# A nanobody against flagellar FliJ

The target is the flagellar protein FliJ from Bacillaceae: MSGRNNFQKLIKIKESEKNQILSDYQTSVSEFEDVAEQLYSFMKKKEDLESTQQQKLKQGLSIYEMRHQQSFISNLEQTIAYYQKLVIKARNKMQFVQDKLLEKNIEVKKYEKIYDNSQKAYLESIHLFESKFMDEISIQQYINRGN

The starting nanobody, numbered sequentially along its chain: QVQLVESGGGLVQAGDSLRLSCAASGRLFSLATYGWFRQALGKEREFVAVITGSDGTTYYTDSVKGRFTISRDNAKNTVYLQMNSLKPEDTAVYYCARLPLALERVLANPDFYPYWGQGTQVTVSS

Here is the predicted structure of the unmutated complex.
């Protein structure tokens, strides 16, 4: 029965490890969403500029204005490509931490199940012993009262 | 910062309908996955329904299938849970939750949702 206390301590250690991974997961989600939001904002800015350029071409855009806008759009494309790489890296990190958390969650539940089954068996044996002990005490009290 | 605010809860009779709303603020509403979870008194938080950000696919726990419908309105940044044929067993605090894309194995597991609303109480009397 002393091994049961060590097993409870092991479960607590495993839960602490899970909680650390959960914290890393939450951080990785925030980092992913930060770079994804920046990528989206740059892509939206590019779409808006391309739409504006199409409207101005219908109205007679000058060569200087067209070259300036194309240069700016080209710089946005370079920035978008940079953030696409950052998003991929952050997504991969998030998925890696998610897999670790899933594995640890399964491990913790497995140990908890083993402990619960062992505890149920132990409590059942105590109840049986207590019931048998109480029956013997009652018999002894009956015998003594007749004396 | 992502914020989720549920509304639409209340006290209703068995057989009634309710529509819950989850107003989502912040970034990338249309790309995120949203779920509804519920927690009855003395019980653990359990999965109810989810709508994915990638293709709008929906999943439901068996006990609400055919009665509840999850949907979203991207123009209003709002996720809905239409609850029909309510039963006393549906009594719980209902929570809206948000998950980033690409985790189909964990859609029903509340441990993997980093963002939560404060909840709205639904009480169904017999």
């Amino acid at each position: 029965m002393s091994g049961r206390n060590n097993f409870q301590k092991l479960i607590k250690i495993k839960e602490s490890e899970k909680n650390q991974i959960l914290s890393d997961y939450q951080t990785s989600v925030s980092e992913f969403e930060d770079v994804a939001e920046q990528l989206y904002s740059f892509m939206k800015k590019k779409e808006d500029l391309e739409s504006t350029q199409q409207q101005k071409l219908k109205q007679g855009l000058s060569i200087y204005e067209m070259r300036h806008q194309q240069s700016f759009i080209s710089n946005l494309e370079q920035t978008i490509a940079y953030y696409q790489k950052l998003v991929i890296k952050a997504r991969n990190k998030m998925q890696f931490v998610q897999d670790k958390l899933l594995e640890k969650n399964i491990e913790v539940k497995k140990y908890e199940k083993i402990y619960d089954n062992s505890q149920k068996a132990y409590l059942e044996s105590i109840h049986l012993f207590e019931s048998k002990f109480m029956d013997e005490i009652s018999i002894q009290q009956y015998i003594n009262r007749g004396n | 910062q992502v914020q989720l605010v549920e509304s639409g809860g209340g006290l209703v009779q068995a057989g009634d309908s309710l529509r819950l709303s989850c107003a989502a603020s912040g970034r990338l509403f249309s790309l995120a996955t949203y779920g509804w979870f519920r927690q009855a008194l003395g019980k653990e938080r359990e999965f109810v329904a989810v709508i994915t950000g990638s293709d709008g696919t929906t999943y439901y726990t068996d006990s609400v299938k055919g009665r509840f419908t999850i949907s979203r309105d991207n123009a209003k940044n709002t996720v809905y849970l239409q609850m029909n044929s309510l039963k006393p067993e549906d009594t719980a605090v209902y929570y809206c939750a948000r998950l980033p894309l690409a985790l189909e194995r964990v859609l029903a597991n509340p441990d993997f949702y980093p963002y939560w609303g404060q909840g709205t109480q639904v009480t169904v009397s017999s």

All structures and outcomes here are computed rather than measured, with each change judged from a prediction of the complex.

1. The first variant makes three swaps in the nanobody's CDR3: tyrosine in place of Arg98, tyrosine in place of Asp111 and leucine in place of Phe112. Together they are predicted to be damaging. In the starting design, Arg98 and Asp111 form salt bridges with the target's Glu33 and Lys18, while Phe112 rests against the target's Tyr25, Leu101 and Leu102. The variant has no reliable pose. Losing both charge pairs is a plausible cause, but the swaps cannot be separated. The starting design remains the baseline.

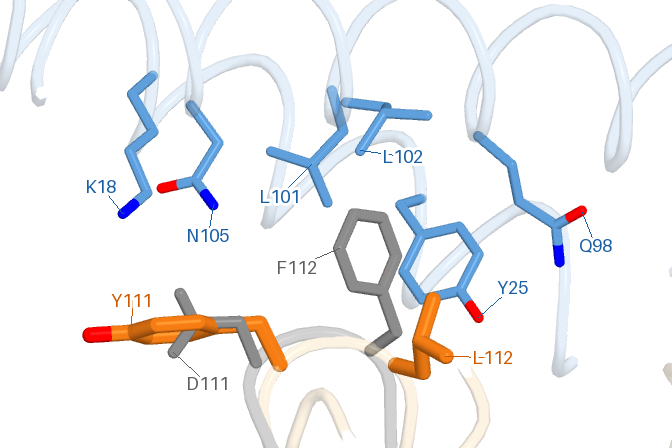
Tyrosine at 111 and leucine at 112, laid onto the earlier pose near the target's Lys18, Tyr25 and Leu102, with old side chains gray, new ones orange and target residues blue. Throughout, dashed lines are the polar contacts of just the one model drawn; the text counts only contacts that most of the models share.

2. Tyrosine in place of Pro114, in CDR3, is predicted to be tolerated, with essentially no change. The proline only grazes the target's Val29, whereas the tyrosine lies against the target's Gln26. The nanobody's Ala102 and Leu103 also pick up contacts with the target's Arg91 and Met94. There seems to be room for a ring here, but the extra packing brings no evident benefit, and the baseline keeps its proline.

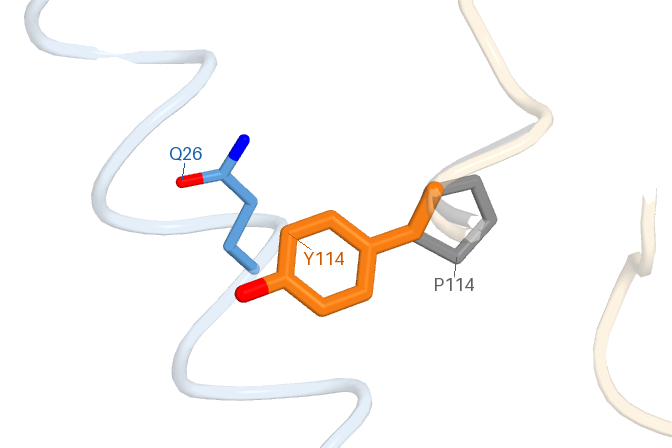
Tyrosine in place of Pro114 beside the target's Gln26, with the old binder laid onto the new pose.

3. With asparagine in place of both Asp111 and Pro114, the modelled interface deteriorates. Asparagine is close to aspartate in shape but lacks the charge that pairs with the target's Lys18, and at 114 it lifts proline's restraint on the backbone. Either could matter, but the variant cannot be placed with confidence, so its contacts offer no answer. Neither swap is kept.

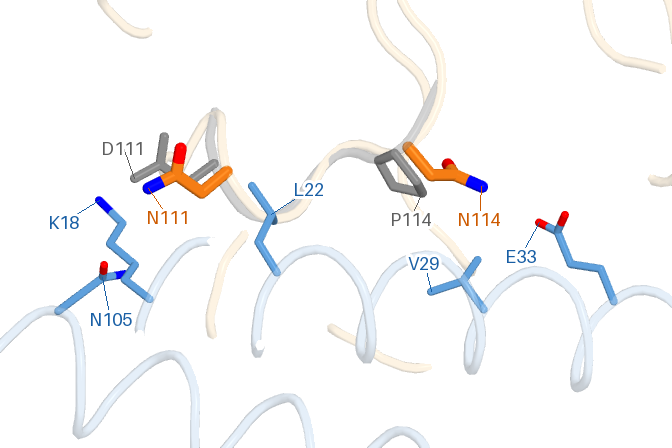
Asparagine at 111 and 114, with the target's Lys18, Leu22, Val29, Glu33 and Asn105.

4. Isoleucine in place of Pro100, in CDR3, is computed to be unfavorable. The proline sits against the target's Val29 and Phe32, and with isoleucine no dependable pose emerges. Since both residues are nonpolar, greasiness alone is evidently not enough. A side chain that branches next to the backbone may suit this spot poorly. The baseline is unchanged.

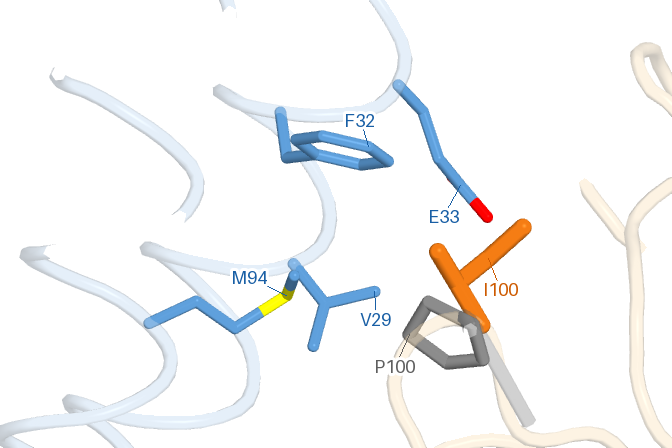
Isoleucine in place of Pro100, near the target's Val29, Phe32, Glu33 and Met94.

5. Next come isoleucine in place of Arg27, in CDR1, and leucine in place of Phe112. Predicted affinity is higher. Arg27 forms salt bridges with the target's Asp34 and Glu37; isoleucine gives these up, stays against Glu37 and reaches the ring of Tyr40. Leu112 loses its packing on the target's Tyr25 but keeps a backbone hydrogen bond to it, and still touches the target's Leu101 and Leu102. The nanobody's Ala102 and Leu103 settle against the target's Arg91 and Met94, and Ala102 gains a backbone hydrogen bond to Gln95. Exposed salt bridges compete with water, so nonpolar packing may be a good exchange, though neither swap can be credited alone. Both enter the baseline.

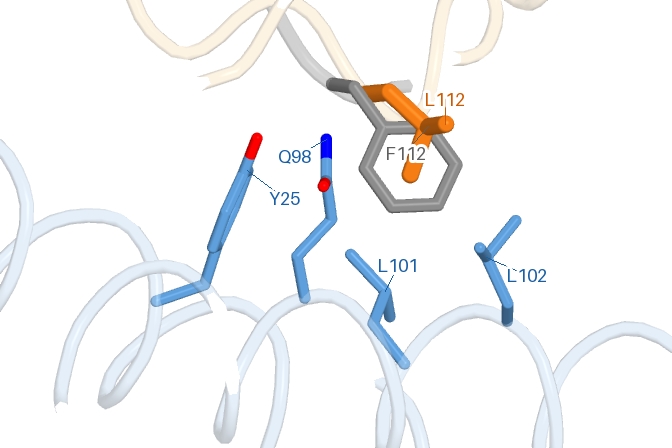
Leucine in place of Phe112, with the target's Tyr25, Gln98, Leu101 and Leu102.

6. Arginine in place of Tyr115, in CDR3, is predicted to be advantageous. The tyrosine lies on the target's Val29 and Glu33 and hydrogen-bonds to the latter. Arginine keeps the Val29 contact, makes a salt bridge with Glu33, and adds hydrogen bonds to the target's Gln26 and Ser30. Next door, the nanobody's Pro114 gains a backbone hydrogen bond to Gln26, although Pro100 eases away from Val29. A long, positive side chain with several hydrogen-bond donors appears well matched to this polar, acidic stretch of helix. Arg115 is carried forward.

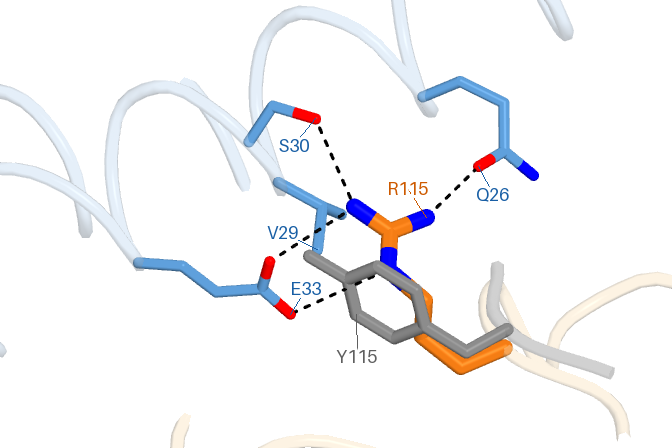
Arginine in place of Tyr115, with the target's Gln26, Val29, Ser30 and Glu33.

7. This variant has valine in place of Ile27, serine in place of Leu99 and arginine in place of Pro114. The modelled interface deteriorates sharply. In the baseline, Ile27 touches the target's Glu37 and Tyr40, and Pro114 nestles against Tyr25 and Val29. Leu99 only brushes the target's Tyr25 and Gln98, though it might support the loop from within. All three swaps reduce nonpolar character, but with no trustworthy pose the cause stays open. The baseline stands.

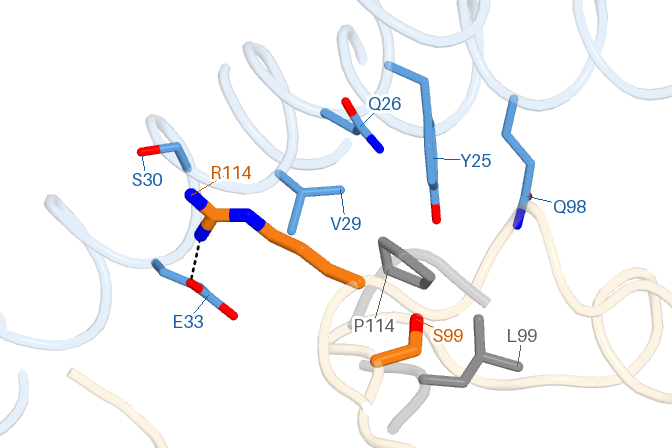
Arginine at 114 and serine at 99, with target residues including Tyr25, Gln26, Val29 and Gln98.

8. Phenylalanine in place of Pro100, leucine in place of Asp111 and isoleucine in place of Leu112 are together predicted to improve binding. Where the proline hardly meets the target, Phe100 lies against its Phe32 and Glu33. Leu111 surrenders the salt bridge to Lys18 and a hydrogen bond to Asn105, and packs on the target's Leu101 and Asn105. Ile112 keeps the backbone bond to Tyr25 and the contact with the target's Leu102, trading the target's Leu101 for Gln98. The pose shifts: the nanobody's own Leu101 meets Met94, while its Ala102 lets go of Arg91 and Gln95, and its Leu103 leaves Tyr25. Better nonpolar coverage is a reasonable reading, and the Lys18 salt bridge is clearly dispensable in this setting. All three swaps join the baseline.

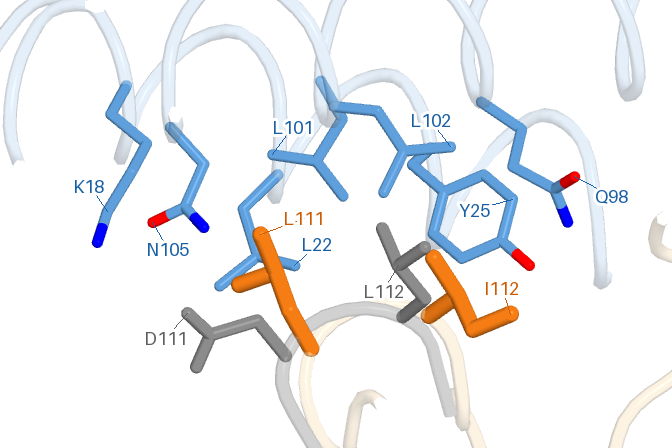
Isoleucine at 112 and leucine at 111, with target residues including Lys18, Tyr25, Leu101, Leu102 and Asn105.

9. Three more CDR3 swaps follow: asparagine in place of Leu103, threonine in place of Val106 and tyrosine in place of Leu107. The combination is computed to be favorable. Positions 103 and 107 have no persistent contact with the target before or after, and threonine touches the target's Leu102 as the similarly shaped valine does. The only new contact is between the nanobody's Leu28 and the target's Glu33. The contacts do little to explain the gain, which might come from the loop's conformation. This variant becomes the baseline.

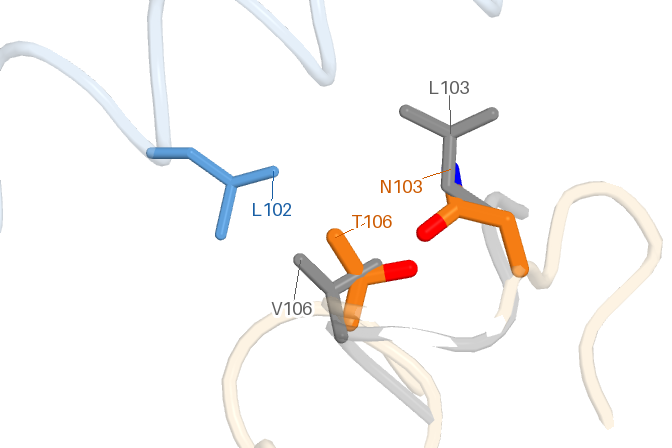
Threonine at 106 and asparagine at 103, with the target's Leu102.

10. With asparagine in place of Phe100 and tyrosine in place of Arg115, predicted affinity is much lower. Asn100 still touches the target's Phe32 and hydrogen-bonds to Glu33, but it misses Met94, which the phenylalanine reaches in this baseline. Tyr115 packs on Val29 and Glu33 and hydrogen-bonds to the latter, giving up the salt bridge and the bonds to Gln26 and Ser30. In CDR1, Leu28 loses its hold on the target's Glu33, Ala36 and Glu37. The new hydrogen bonds apparently cannot make up for all this, and both swaps are dropped.

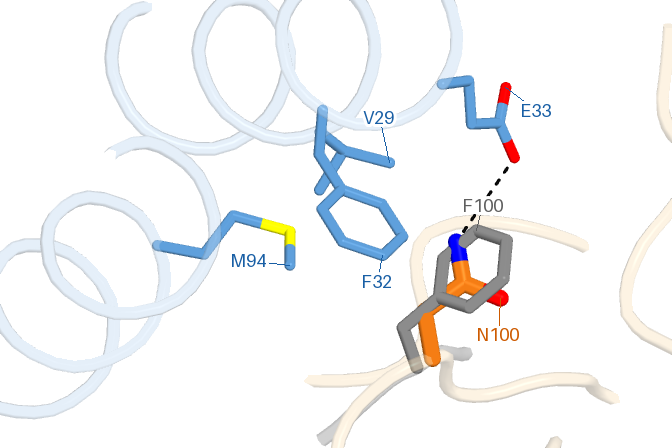
Asparagine in place of Phe100, near the target's Val29, Phe32, Glu33 and Met94.

11. Proline in place of Phe100, a return to the starting residue, is predicted to impair binding. Proline touches the target's Phe32 and Met94 but not Glu33, and the nanobody's Leu28 again comes away from Glu33, Ala36 and Glu37. As a lone swap, this shows that the phenylalanine contributes in its own right. Its broad ring probably both fills the space and helps seat CDR1 on the target. The baseline keeps Phe100.

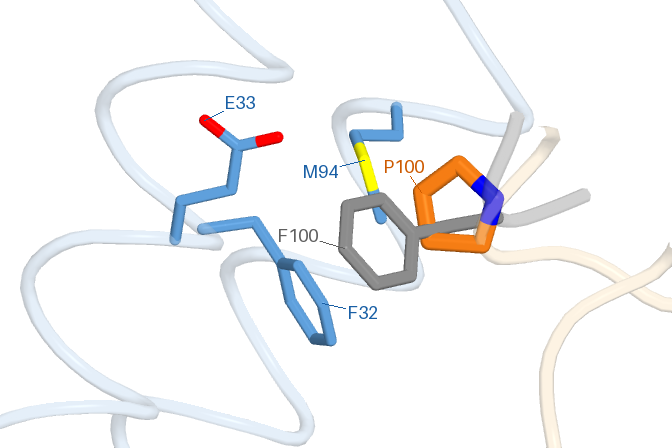
Proline in place of Phe100, with the target's Phe32, Glu33 and Met94.

12. Arginine in place of Leu28, serine in place of Phe100 and leucine in place of Ile112 are predicted to be severely damaging. Of the leucine's partners on the target, Glu33, Ala36 and Glu37, Arg28 keeps only Glu37, and it forms no salt bridge despite the acidic surroundings. Ser100 stays by Phe32 and hydrogen-bonds to Glu33 but loses Met94. Leu112 makes the same contacts as isoleucine, which points suspicion at the other two swaps. The nanobody shifts, its Ile27, Leu101 and Pro114 losing contacts with the target's Tyr40, Gln98 and Tyr25, respectively. A new salt bridge from its Glu44 to the target's Lys109 does not compensate, and nothing is carried forward.

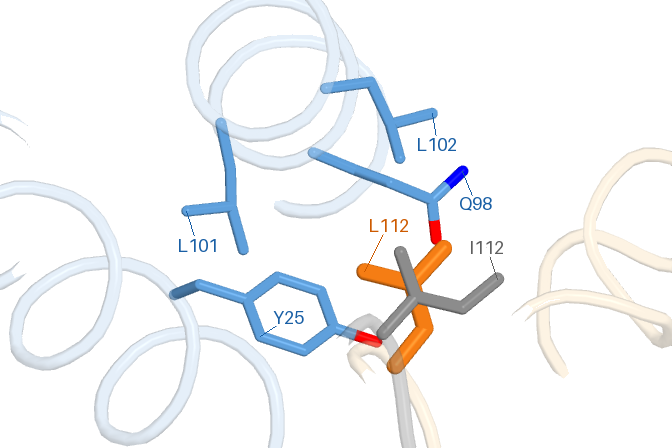
Leucine in place of Ile112, with the target's Tyr25, Gln98, Leu101 and Leu102.

13. Threonine in place of the nanobody's Leu101, with phenylalanine in place of Arg115, is computed to be strongly unfavorable. The leucine lies across the target's Arg91, Met94 and Gln95, with a backbone hydrogen bond to Gln98; threonine is left with only a hydrogen bond to Gln98. Phe115 packs on the target's Val29 and Glu33 but can make none of arginine's polar contacts, and Pro114 loses its backbone bond to Gln26. Both sites seem weakened, in unknown proportion. The baseline is retained.

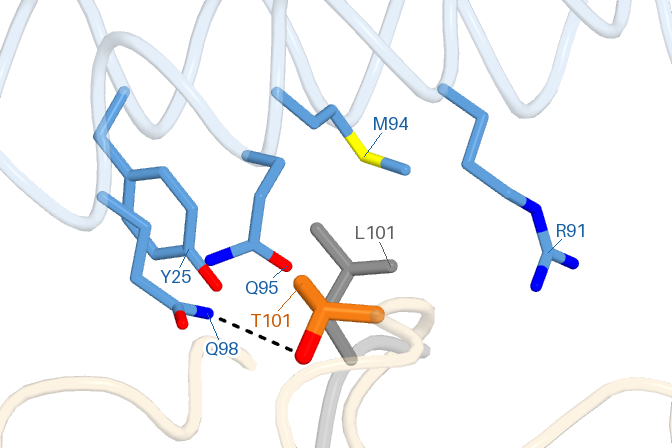
Threonine in place of the nanobody's Leu101, with the target's Tyr25, Arg91, Met94, Gln95 and Gln98.

14. When serine goes in place of the nanobody's Leu101 and glycine in place of Pro114, the modelled interface deteriorates. Serine preserves the backbone bond to the target's Gln98 and hydrogen-bonds to Gln95, but like threonine it loses the leucine's packing. Glycine gives up proline's contacts with the target's Tyr25 and Val29 and scarcely reaches Gln26. Lost packing and a floppier loop could each contribute. Neither swap is adopted.

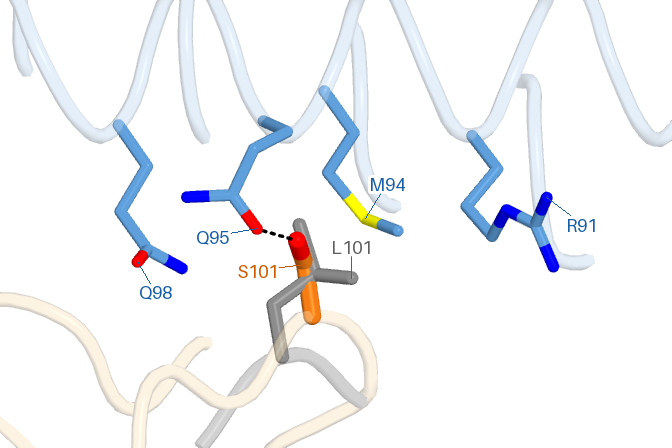
Serine in place of the nanobody's Leu101, with the target's Arg91, Met94, Gln95 and Gln98.

15. With phenylalanine in place of Leu28, serine in place of Arg98 and tyrosine in place of Arg115, predicted affinity is lower. Phe28 holds the target's Ala36 and Glu37 but not Glu33, and Ser98 makes no lasting contact. Tyr115 touches Val29 and hydrogen-bonds to Glu33, but the bonds to Gln26 and Ser30 disappear, including the one from Pro114. The nanobody's Phe100 does gain Val29. Still, the target's Glu33 is left with neither arginine partner, a likely source of the loss. The baseline stays.

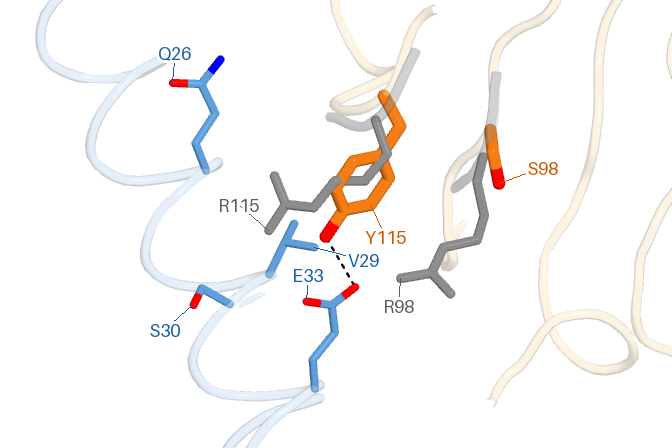
Tyrosine at 115 and serine at 98, with the target's Gln26, Val29, Ser30 and Glu33.

The best design overall is variant 9, which carries Ile27, Phe100, Asn103, Thr106, Tyr107, Leu111, Ile112 and Arg115. Its modelled interface is confident and greatly improved over the start.

Its sequence is: QVQLVESGGGLVQAGDSLRLSCAASGILFSLATYGWFRQALGKEREFVAVITGSDGTTYYTDSVKGRFTISRDNAKNTVYLQMNSLKPEDTAVYYCARLFLANERTYANPLIYPRWGQGTQVTVSS

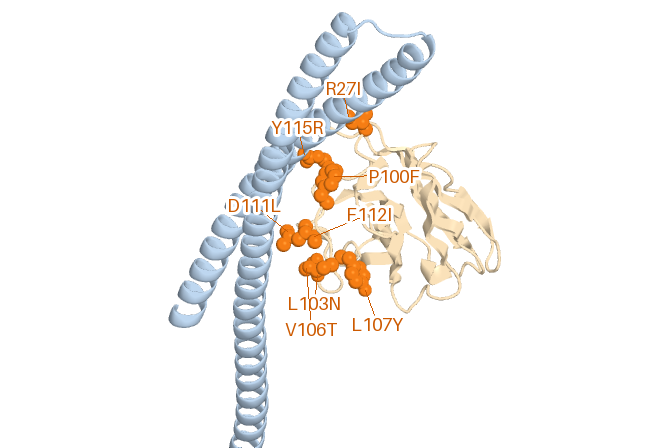
The whole final complex, with the target pale blue, the nanobody pale orange and the side chains that differ from the start as orange spheres.

Against FliJ, the predictions favor a largely nonpolar grip on two helical stretches, with positive charge directed at the target's Glu33. The firmest preferences, each isolated by a single swap, are in the nanobody's CDR3. Arginine at 115 is favored over tyrosine, pairing with Glu33 and bonding to the target's Gln26 and Ser30. Phenylalanine at 100 is favored over proline, spanning the target's Phe32, Glu33 and Met94.

The rest of the picture comes mostly from combined swaps. The predictions favor keeping Arg98 as the other partner for Glu33, and aliphatic residues at 27 and 28 against the target's Ala36, Glu37 and Tyr40. They favor leucine at the nanobody's 101, over the target's Arg91, Met94 and Gln95, and aliphatic residues at 111 and 112, by the target's Leu101 and Leu102. Proline suits 114, beside the target's Tyr25 and Val29, although tyrosine is tolerated there in the starting design.

The changes to avoid, on these predictions, are small polar residues at the nanobody's 100 or 101, isoleucine at 100, and an aromatic ring in place of Arg115. Nor is every salt bridge worth defending: those from positions 27 and 111 both give way to nonpolar packing in variants predicted to bind better.